Side-chain edits in a nanobody against a Domibacillus DUF1871 protein

The target was a DUF1871 domain-containing protein from Domibacillus: MNETAQLNFALADVLQAFDPYKAGEGFYETEMADAIFAVHQQEDAVQLAAEIRRIYEHSFDEPMPGGNPIKLAETLLVIKNNSSCSL

The starting nanobody, numbered sequentially, was: EVQLVESGGGLVQPGGSLTLSCAASGSISSVGLMAWYRQAPGKKRELVAGITARGITFAMDSVKGRFTISRDNAKNSVYLQMNSLRAEDTAVYYCTALVYSEGPRDPVEYWGQGTLVTVSS

Co-folded model of the target and the binder:
């Protein structure tokens, strides 16, 4: 398994526990894929959190409970930025 | 609230080994990630290694092949086996847990108090 695939699996596992609408496991497959793509496009946690919120709100047509998921975004970026390369 | 207690730090010679342990206690409904960070004197805190709920591991390049992270879900514990230790591994090591303990809220990150590892000849 290459390191990019391992990274994306780790991101997916962290995202899988994120259930802001209490819909349960398996109800966020598309949103998770889009969020992983966003992790690879973003360097700023505030912008990433806003994008994750937009992705989920678009699918559920409801404001995301809890607002912008800043801690989640920070965690995803830490995993991306530290898991395969130094500076 | 979750409490994280690290143990296993100490003084070790270069090339030696240590096992760090971190036990999580308190109310845990869902732990999405457990990780070790370290902070050397005068340096920023950095991720060392992490392990997800399903057991996917990742680590910084400088420790790959030397450090192994593992978890024991029955004990709510995570371990860092550190082999082939070097002077640059000297740091305070912190255990962290990302916990999804409440419904619609952003997950909460908990931190232990840290355990000192000194690698010195």
């Amino acid at each position: 398994m290459n390191e990019t695939a391992q990274l994306n699996f780790a991101l997916a596992d962290v995202l899988q526990a994120f259930d802001p609408y209490k819909a349960g496991e398996g109800f966020y497959e598309t949103e998770m894929a889009d969020a992983i793509f966003a992790v690879h496009q973003q360097e700023d946690a505030v912008q990433l959190a806003a994008e994750i919120r937009r992705i989920y709100e678009h699918s559920f047509d409801e404001p995301m409970p809890g607002g912008n998921p800043i801690k989640l975004a920070e965690t995803l970026l830490v995993i991306k930025n530290n898991s395969s390369c130094s500076l | 609230e979750v409490q994280l207690v690290e143990s296993g730090g100490g003084l070790v010679q270069p090339g030696g080994s240590l096992t760090l342990s971190c036990a999580a206690s308190g109310s845990i409904s869902s732990v999405g990630l457990m990780a070790w960070y370290r902070q050397a004197p005068g340096k920023k805190r950095e991720l060392v290694a992490g392990i997800t709920a399903r057991g996917i591991t990742f680590a910084m390049d400088s420790v790959k092949g030397r450090f192994t992270i593992s978890r024991d879900n029955a004990k709510n514990s995570v371990y860092l086996q550190m082999n082939s230790l070097r002077a640059e591994d000297t740091a305070v090591y912190y255990c962290t847990a990302l916990v999804y303990s409440e419904g619609p809220r952003d997950p909460v990150e908990y931190w232990g108090q840290g355990t000192l590892v000194t690698v010195s000849s």

All structures and outcomes were computed predictions, and none was measured in a laboratory.

Round 1 tried Arg105Gly in the binder's CDR3 loop, where arginine had no steady target contact. The edit was predicted to make a better binder than the start, and the variant became the running best. Glycine only grazed target Phe18, Pro65 and Gly66, so the benefit may have come from its backbone freedom or small size.

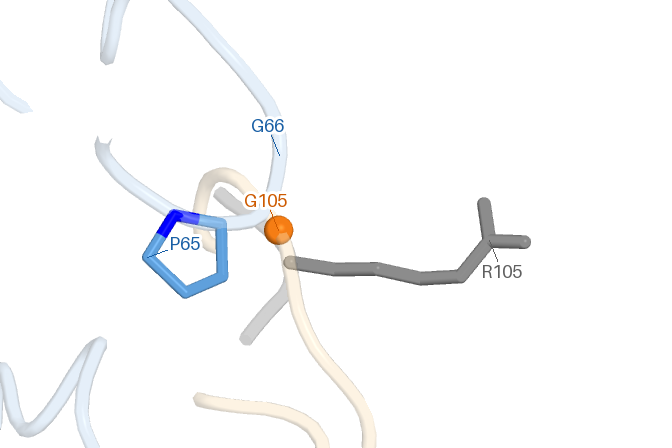
Arg105Gly near target Pro65 and Gly66, with the old side chain gray, the new orange and the target's residues blue. The close-ups each come from a single predicted structure, whose polar contacts are dashed; the text counts only contacts that most of the models share.

Round 2 tried Ile56Gln/Asp106Tyr. Ile56 in CDR2 lay against target Phe9 and Ala10, while Asp106 hydrogen-bonded to the backbone of target Ile70, Lys71 and Leu72. The modelled variant engaged the target far less strongly than the running best. No reliable pose emerged, and neither edit could be singled out.

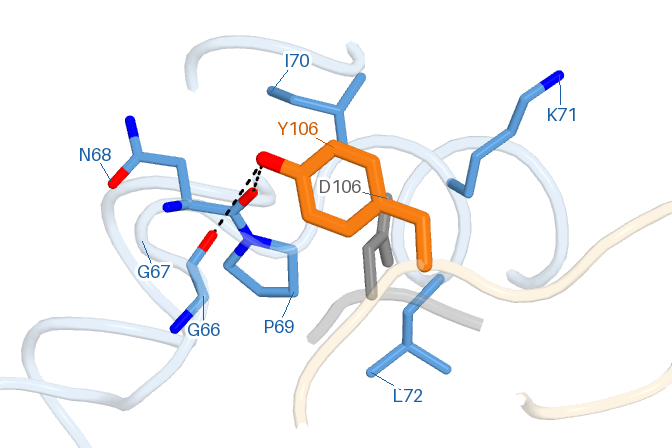
Asp106Tyr near target Pro69, Ile70, Lys71 and Leu72.

In round 3, Tyr100Val replaced a CDR3 tyrosine that rested on target Ala17 and Phe18 and hydrogen-bonded to the Val14 backbone. The predicted interaction lost strength against the running best. Valine still touched Ala17 and Phe18, suggesting that the missing ring or hydrogen bond mattered.

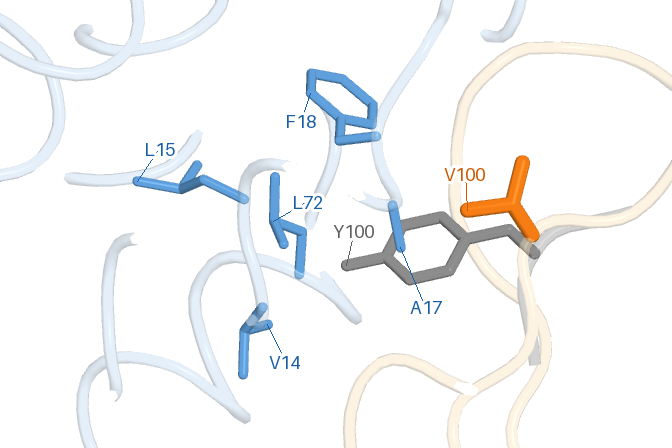
Tyr100Val beside target Val14, Ala17 and Phe18.

Round 4, Ser30Arg/Tyr100Phe, changed that same tyrosine and a CDR1 serine with no steady contact. The computed effect on binding was positive, and both edits were kept. Arg30 touched target Ala17 and hydrogen-bonded to its backbone, while Phe100 nestled among target Val14, Ala17, Phe18 and Leu72. This nonpolar patch plausibly suited a ring without a hydroxyl, though either edit could have supplied the gain.

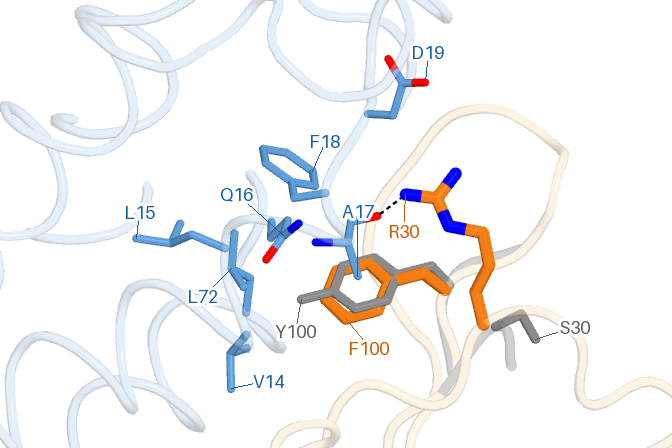
Ser30Arg/Tyr100Phe with target Val14, Ala17, Phe18 and Leu72.

Round 5 tried Ala59Tyr in CDR2, where alanine shared a backbone-to-backbone hydrogen bond with target Asn82. With this edit, binding was expected to stay about flat, and alanine was retained. Tyrosine merely brushed Asn82, so its bulk apparently found little use.

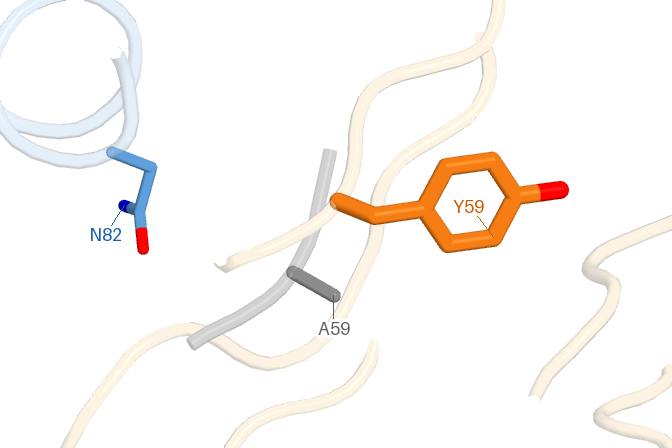
Ala59Tyr beside target Asn82.

Round 6 tried Phe58Trp/Glu102Gln. Phe58 sat against target Ile79 and Asn82, and Glu102 grazed target Lys22. The pair sharply reduced predicted binding. Trp58 met target Ala10 and Ile79, Gln102 stayed near Lys22, and binder Phe100 lost target Val14. The larger ring may have disturbed the fit, but removing a negative charge near lysine could also have hurt.

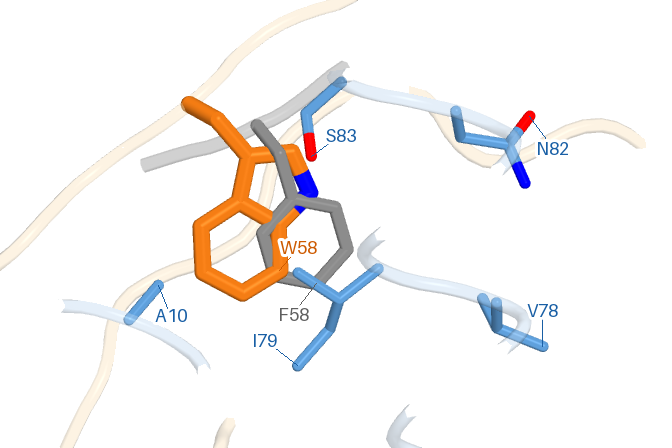
Phe58Trp with target Ala10, Ile79 and Asn82.

Round 7 applied Asp106Tyr alone, replacing the aspartate bonded to the backbone of target Ile70 through Leu72. This was predicted to leave a much poorer binder than the running best. Tyrosine lost those bonds and only skimmed target Phe18. The three residues begin a helix, whose exposed backbone NH groups probably suited a small, negatively charged acceptor.

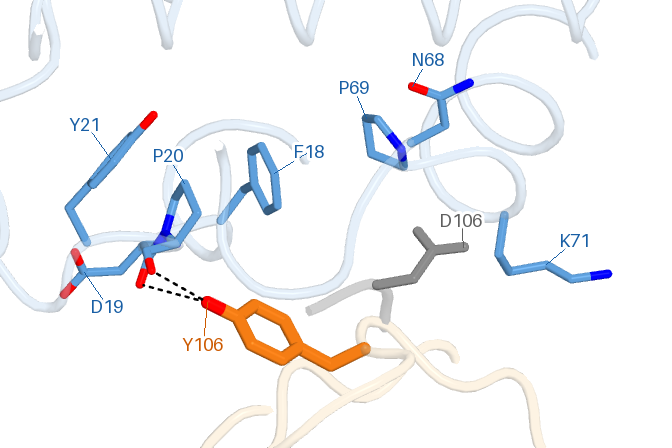
Asp106Tyr with target Phe18, Pro69 and Lys71.

In round 8, Phe100Leu replaced the ring lying among target Val14, Ala17, Phe18 and Leu72. The modelled variant engaged the target far less strongly than the running best. Leucine touched the same four residues, although some contacts elsewhere disappeared. Taken with the valine result, this suggested that the patch preferred a flat aromatic ring to a branched aliphatic side chain.

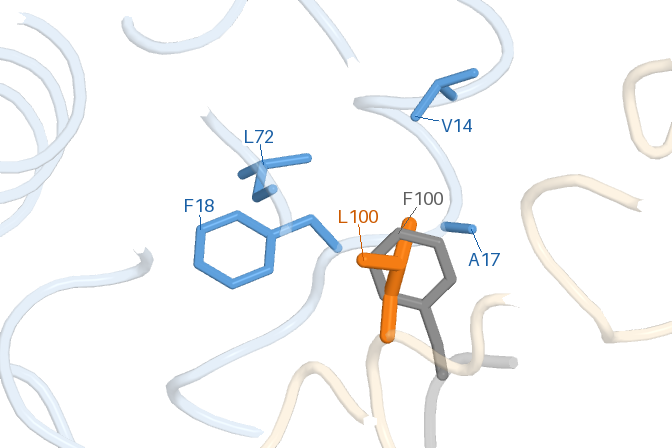
Phe100Leu among target Val14, Ala17, Phe18 and Leu72.

Round 9, Thr57Pro/Glu102Pro, changed residues that lightly touched target Gln6 and Lys22, respectively. The predicted interaction gained strength over the running best, and both prolines were carried forward. Pro102 now also grazed target Asp19, but the contacts explained little. Proline restricts the backbone, so one or both may have steadied a loop in its bound shape.

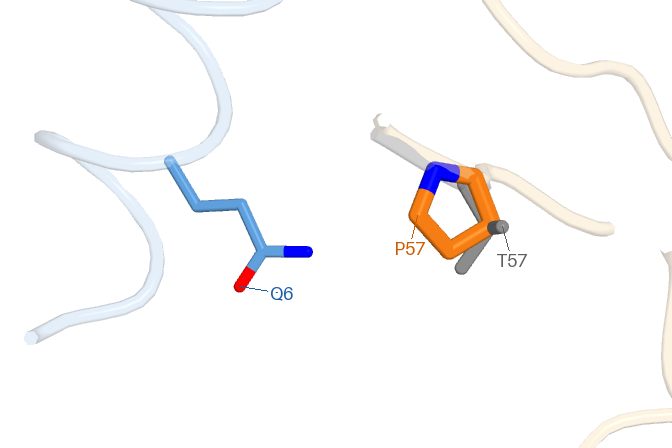
Thr57Pro beside target Gln6.

Round 10 tried Phe58Ala/Asp106Gly, changing the ring on target Ile79 and Asn82 and the aspartate at the helix start. The computed effect on binding was strongly negative. The variant could not be placed with confidence, perhaps because two separate footholds were removed together.

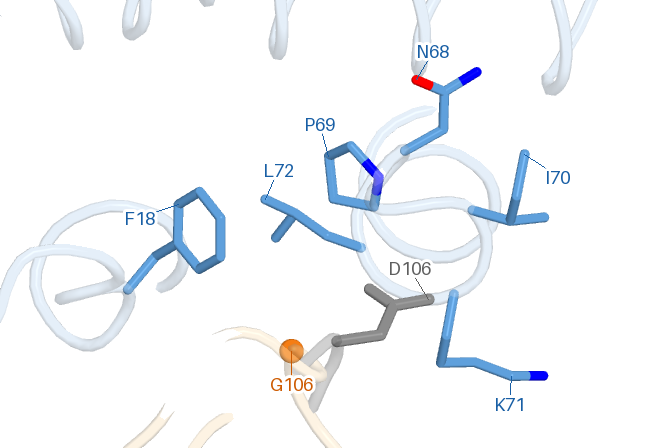
Asp106Gly, laid onto the earlier design's pose, near target Ile70, Lys71 and Leu72.

Round 11, Asp106Leu/Pro107Ser, changed that aspartate and the proline resting on target Leu72. With these edits, binding was expected to fall steeply. Leu106 lay against target Phe18, Pro20, Met64, Gly66 and Pro69, and Ser107 met target Lys71. The new contacts apparently could not replace the lost hydrogen bonds and proline packing.

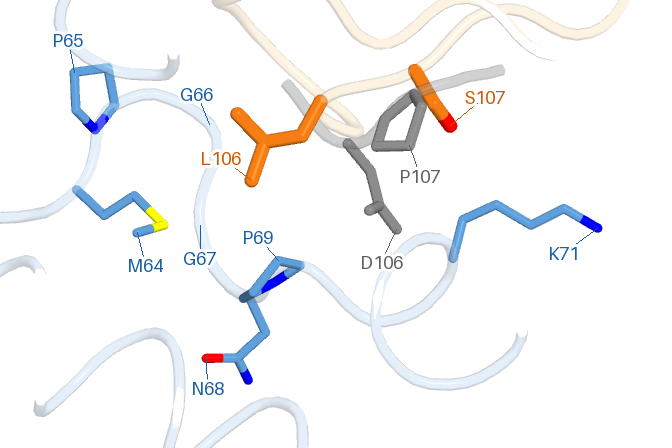
Asp106Leu/Pro107Ser with target Met64, Gly66, Pro69 and Lys71.

Round 12 tried Leu33Phe/Phe58Asn. Leu33 in CDR1 just reached target Thr75, and Phe58 covered target Ile79 and Asn82. The pair reduced predicted binding. Phe33 met target Val14, Thr75 and Ile79, Asn58 kept only Asn82, and binder Leu98 lost target Lys71. Losing the ring at 58 or crowding at 33 could have been responsible.

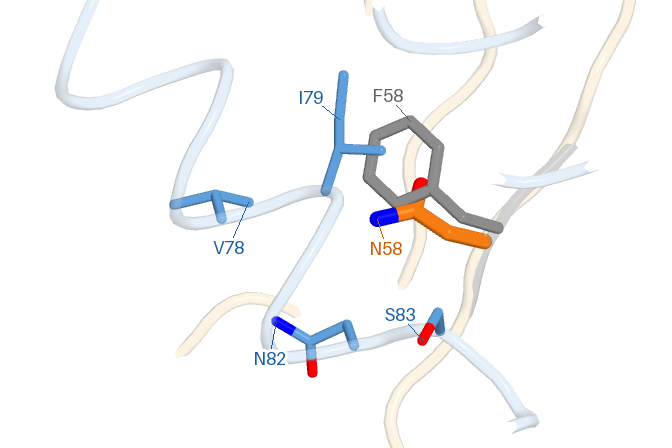
Phe58Asn near target Ile79 and Asn82.

Round 13 tried Gly105Met/Pro107Gln, where glycine skimmed target Phe18, Pro65 and Gly66 and proline leaned on target Leu72. The result was predicted to be a far poorer binder than the running best. Neither new residue held a steady contact, and the pose shifted. Glycine and proline may have shaped the loop around binder Asp106.

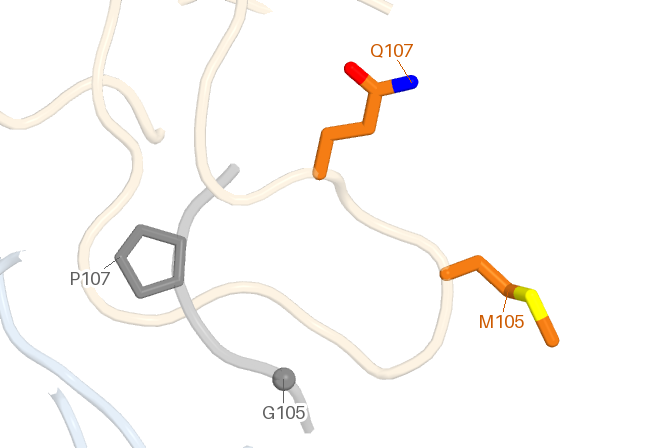
Gly105Met/Pro107Gln, with the old binder laid onto the new pose.

Round 14, Phe100Leu/Pro102Leu, changed the ring in the nonpolar patch and the proline grazing target Asp19 and Lys22. The modelled variant engaged the target much less strongly than the running best. It had no dependable pose. Phe100Leu had already been costly alone and may have sufficed here.

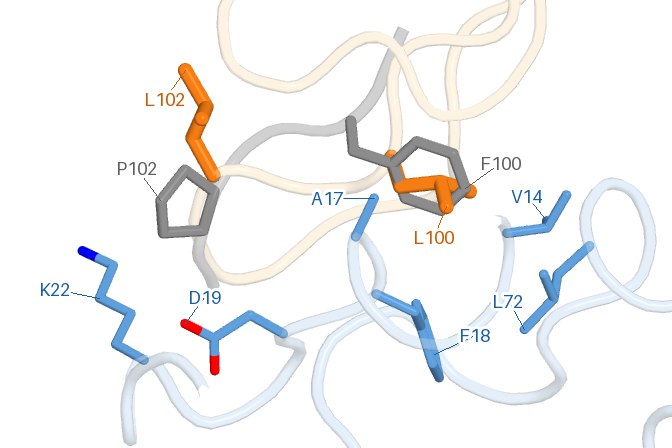
Phe100Leu/Pro102Leu with target Val14, Phe18, Asp19 and Lys22.

In round 15, Pro104Asp replaced a CDR3 proline lying against target Pro65. The predicted interaction gained strength over the running best, and the edit was kept. Aspartate only brushed Pro65, so the contacts did not explain the gain. A charged side chain may simply have suited this edge of the interface.

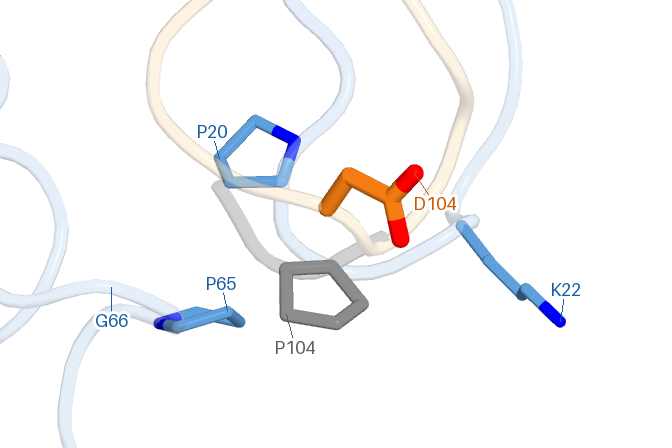
Pro104Asp near target Pro20, Lys22, Pro65 and Gly66.

Round 16 repeated Ala59Tyr on the updated running best, where alanine still bonded to the backbone of target Asn82. The computed effect on binding was about neutral, and the edit was left out. Tyrosine again scarcely reached Asn82, apparently adding nothing useful.

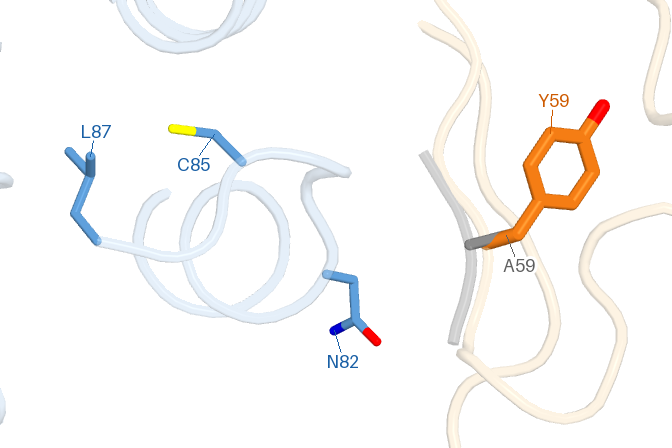
Ala59Tyr near target Asn82, Cys85 and Leu87.

Round 17, Ile56Tyr/Ala59Tyr, changed that alanine and the isoleucine on target Gln6, Phe9 and Ala10. Binding was expected to stay roughly level, and neither edit was kept. Tyr56 touched target Phe9, Ala10 and Asp13, and Tyr59 preserved the backbone bond to Asn82. One set of contacts seemed to have been traded for a comparable one.

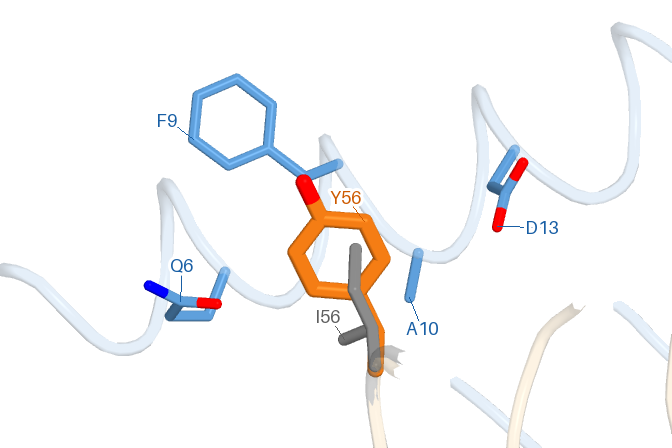
Ile56Tyr with target Gln6, Phe9, Ala10 and Asp13.

Round 18 tried Gly105Ile/Asp106Pro. Glycine grazed target Phe18, Pro20 and Pro65, and aspartate held the helix start. The pair greatly reduced predicted binding. Ile105 found no steady partner, Pro106 just reached target Gly66, and binder Pro107 lost target Leu72, suggesting a distorted loop.

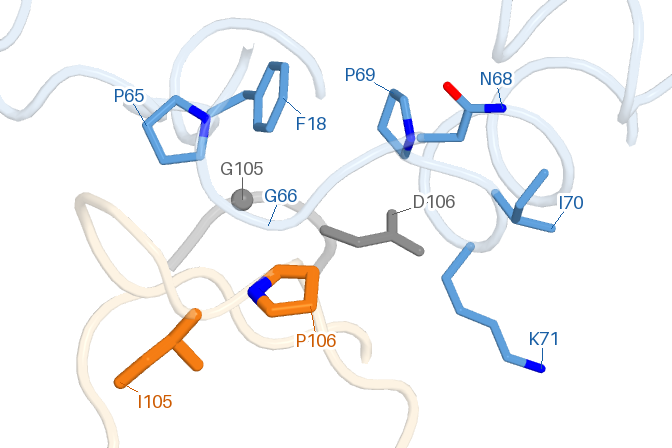
Gly105Ile/Asp106Pro near target Phe18, Pro65, Gly66 and Pro69.

Round 19, Phe100Tyr/Asp106Pro, changed the ring in the nonpolar patch and the same aspartate. It was predicted to leave the binder about as good as the running best, which stayed in place. Tyr100 hydrogen-bonded to the target's Val14 backbone, Pro106 lay against target Gly66 and Pro69, and binder Leu33, Phe58 and Leu98 gained contacts. These may have offset the aspartate's lost bonds, and the result hinted that Gly105Ile contributed to the previous round's loss.

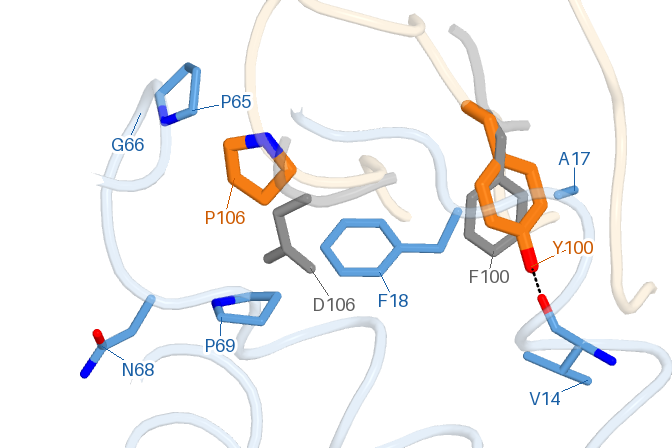
Phe100Tyr/Asp106Pro with target Val14, Phe18, Gly66 and Pro69.

The best design overall carried Ser30Arg/Thr57Pro/Tyr100Phe/Glu102Pro/Pro104Asp/Arg105Gly and was predicted to bind far better than the start: EVQLVESGGGLVQPGGSLTLSCAASGSISRVGLMAWYRQAPGKKRELVAGITARGIPFAMDSVKGRFTISRDNAKNSVYLQMNSLRAEDTAVYYCTALVFSPGDGDPVEYWGQGTLVTVSS

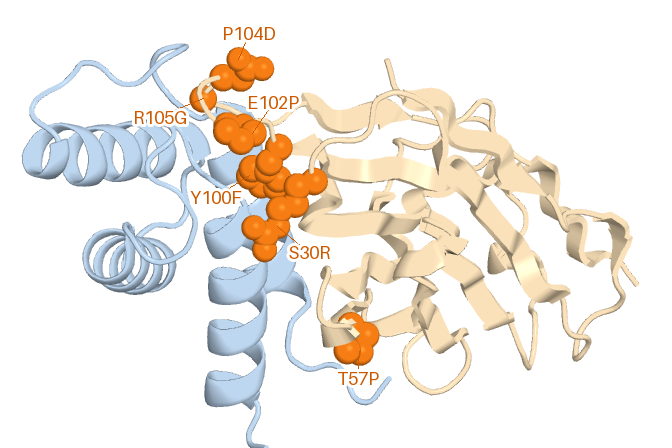
The final complex, with the target pale blue, the binder pale orange and side chains that differ from the start as orange spheres.

Against this target, the predictions favored an aromatic ring at binder position 100, over target Val14, Ala17, Phe18 and Leu72, and aspartate at 106, facing the helix that begins at target Ile70. They favored glycine at binder position 105 and aspartate at 104, each supported by a single edit. Support for binder Phe58 on target Ile79, Pro107 on target Leu72, and binder Arg30, Pro57 and Pro102 came only from paired edits. Salt bridges from binder Arg54 to target Asp13 and from binder Glu109 to target Lys71 were also part of the modelled interface, but were never tested.

The predictions disfavored valine or leucine at binder position 100, and every pair that replaced Phe58 or Pro107 or put bulk back at 105. Replacing Asp106 was tolerated only with proline alongside Tyr100, and tyrosines at 56 and 59 brought no predicted advantage.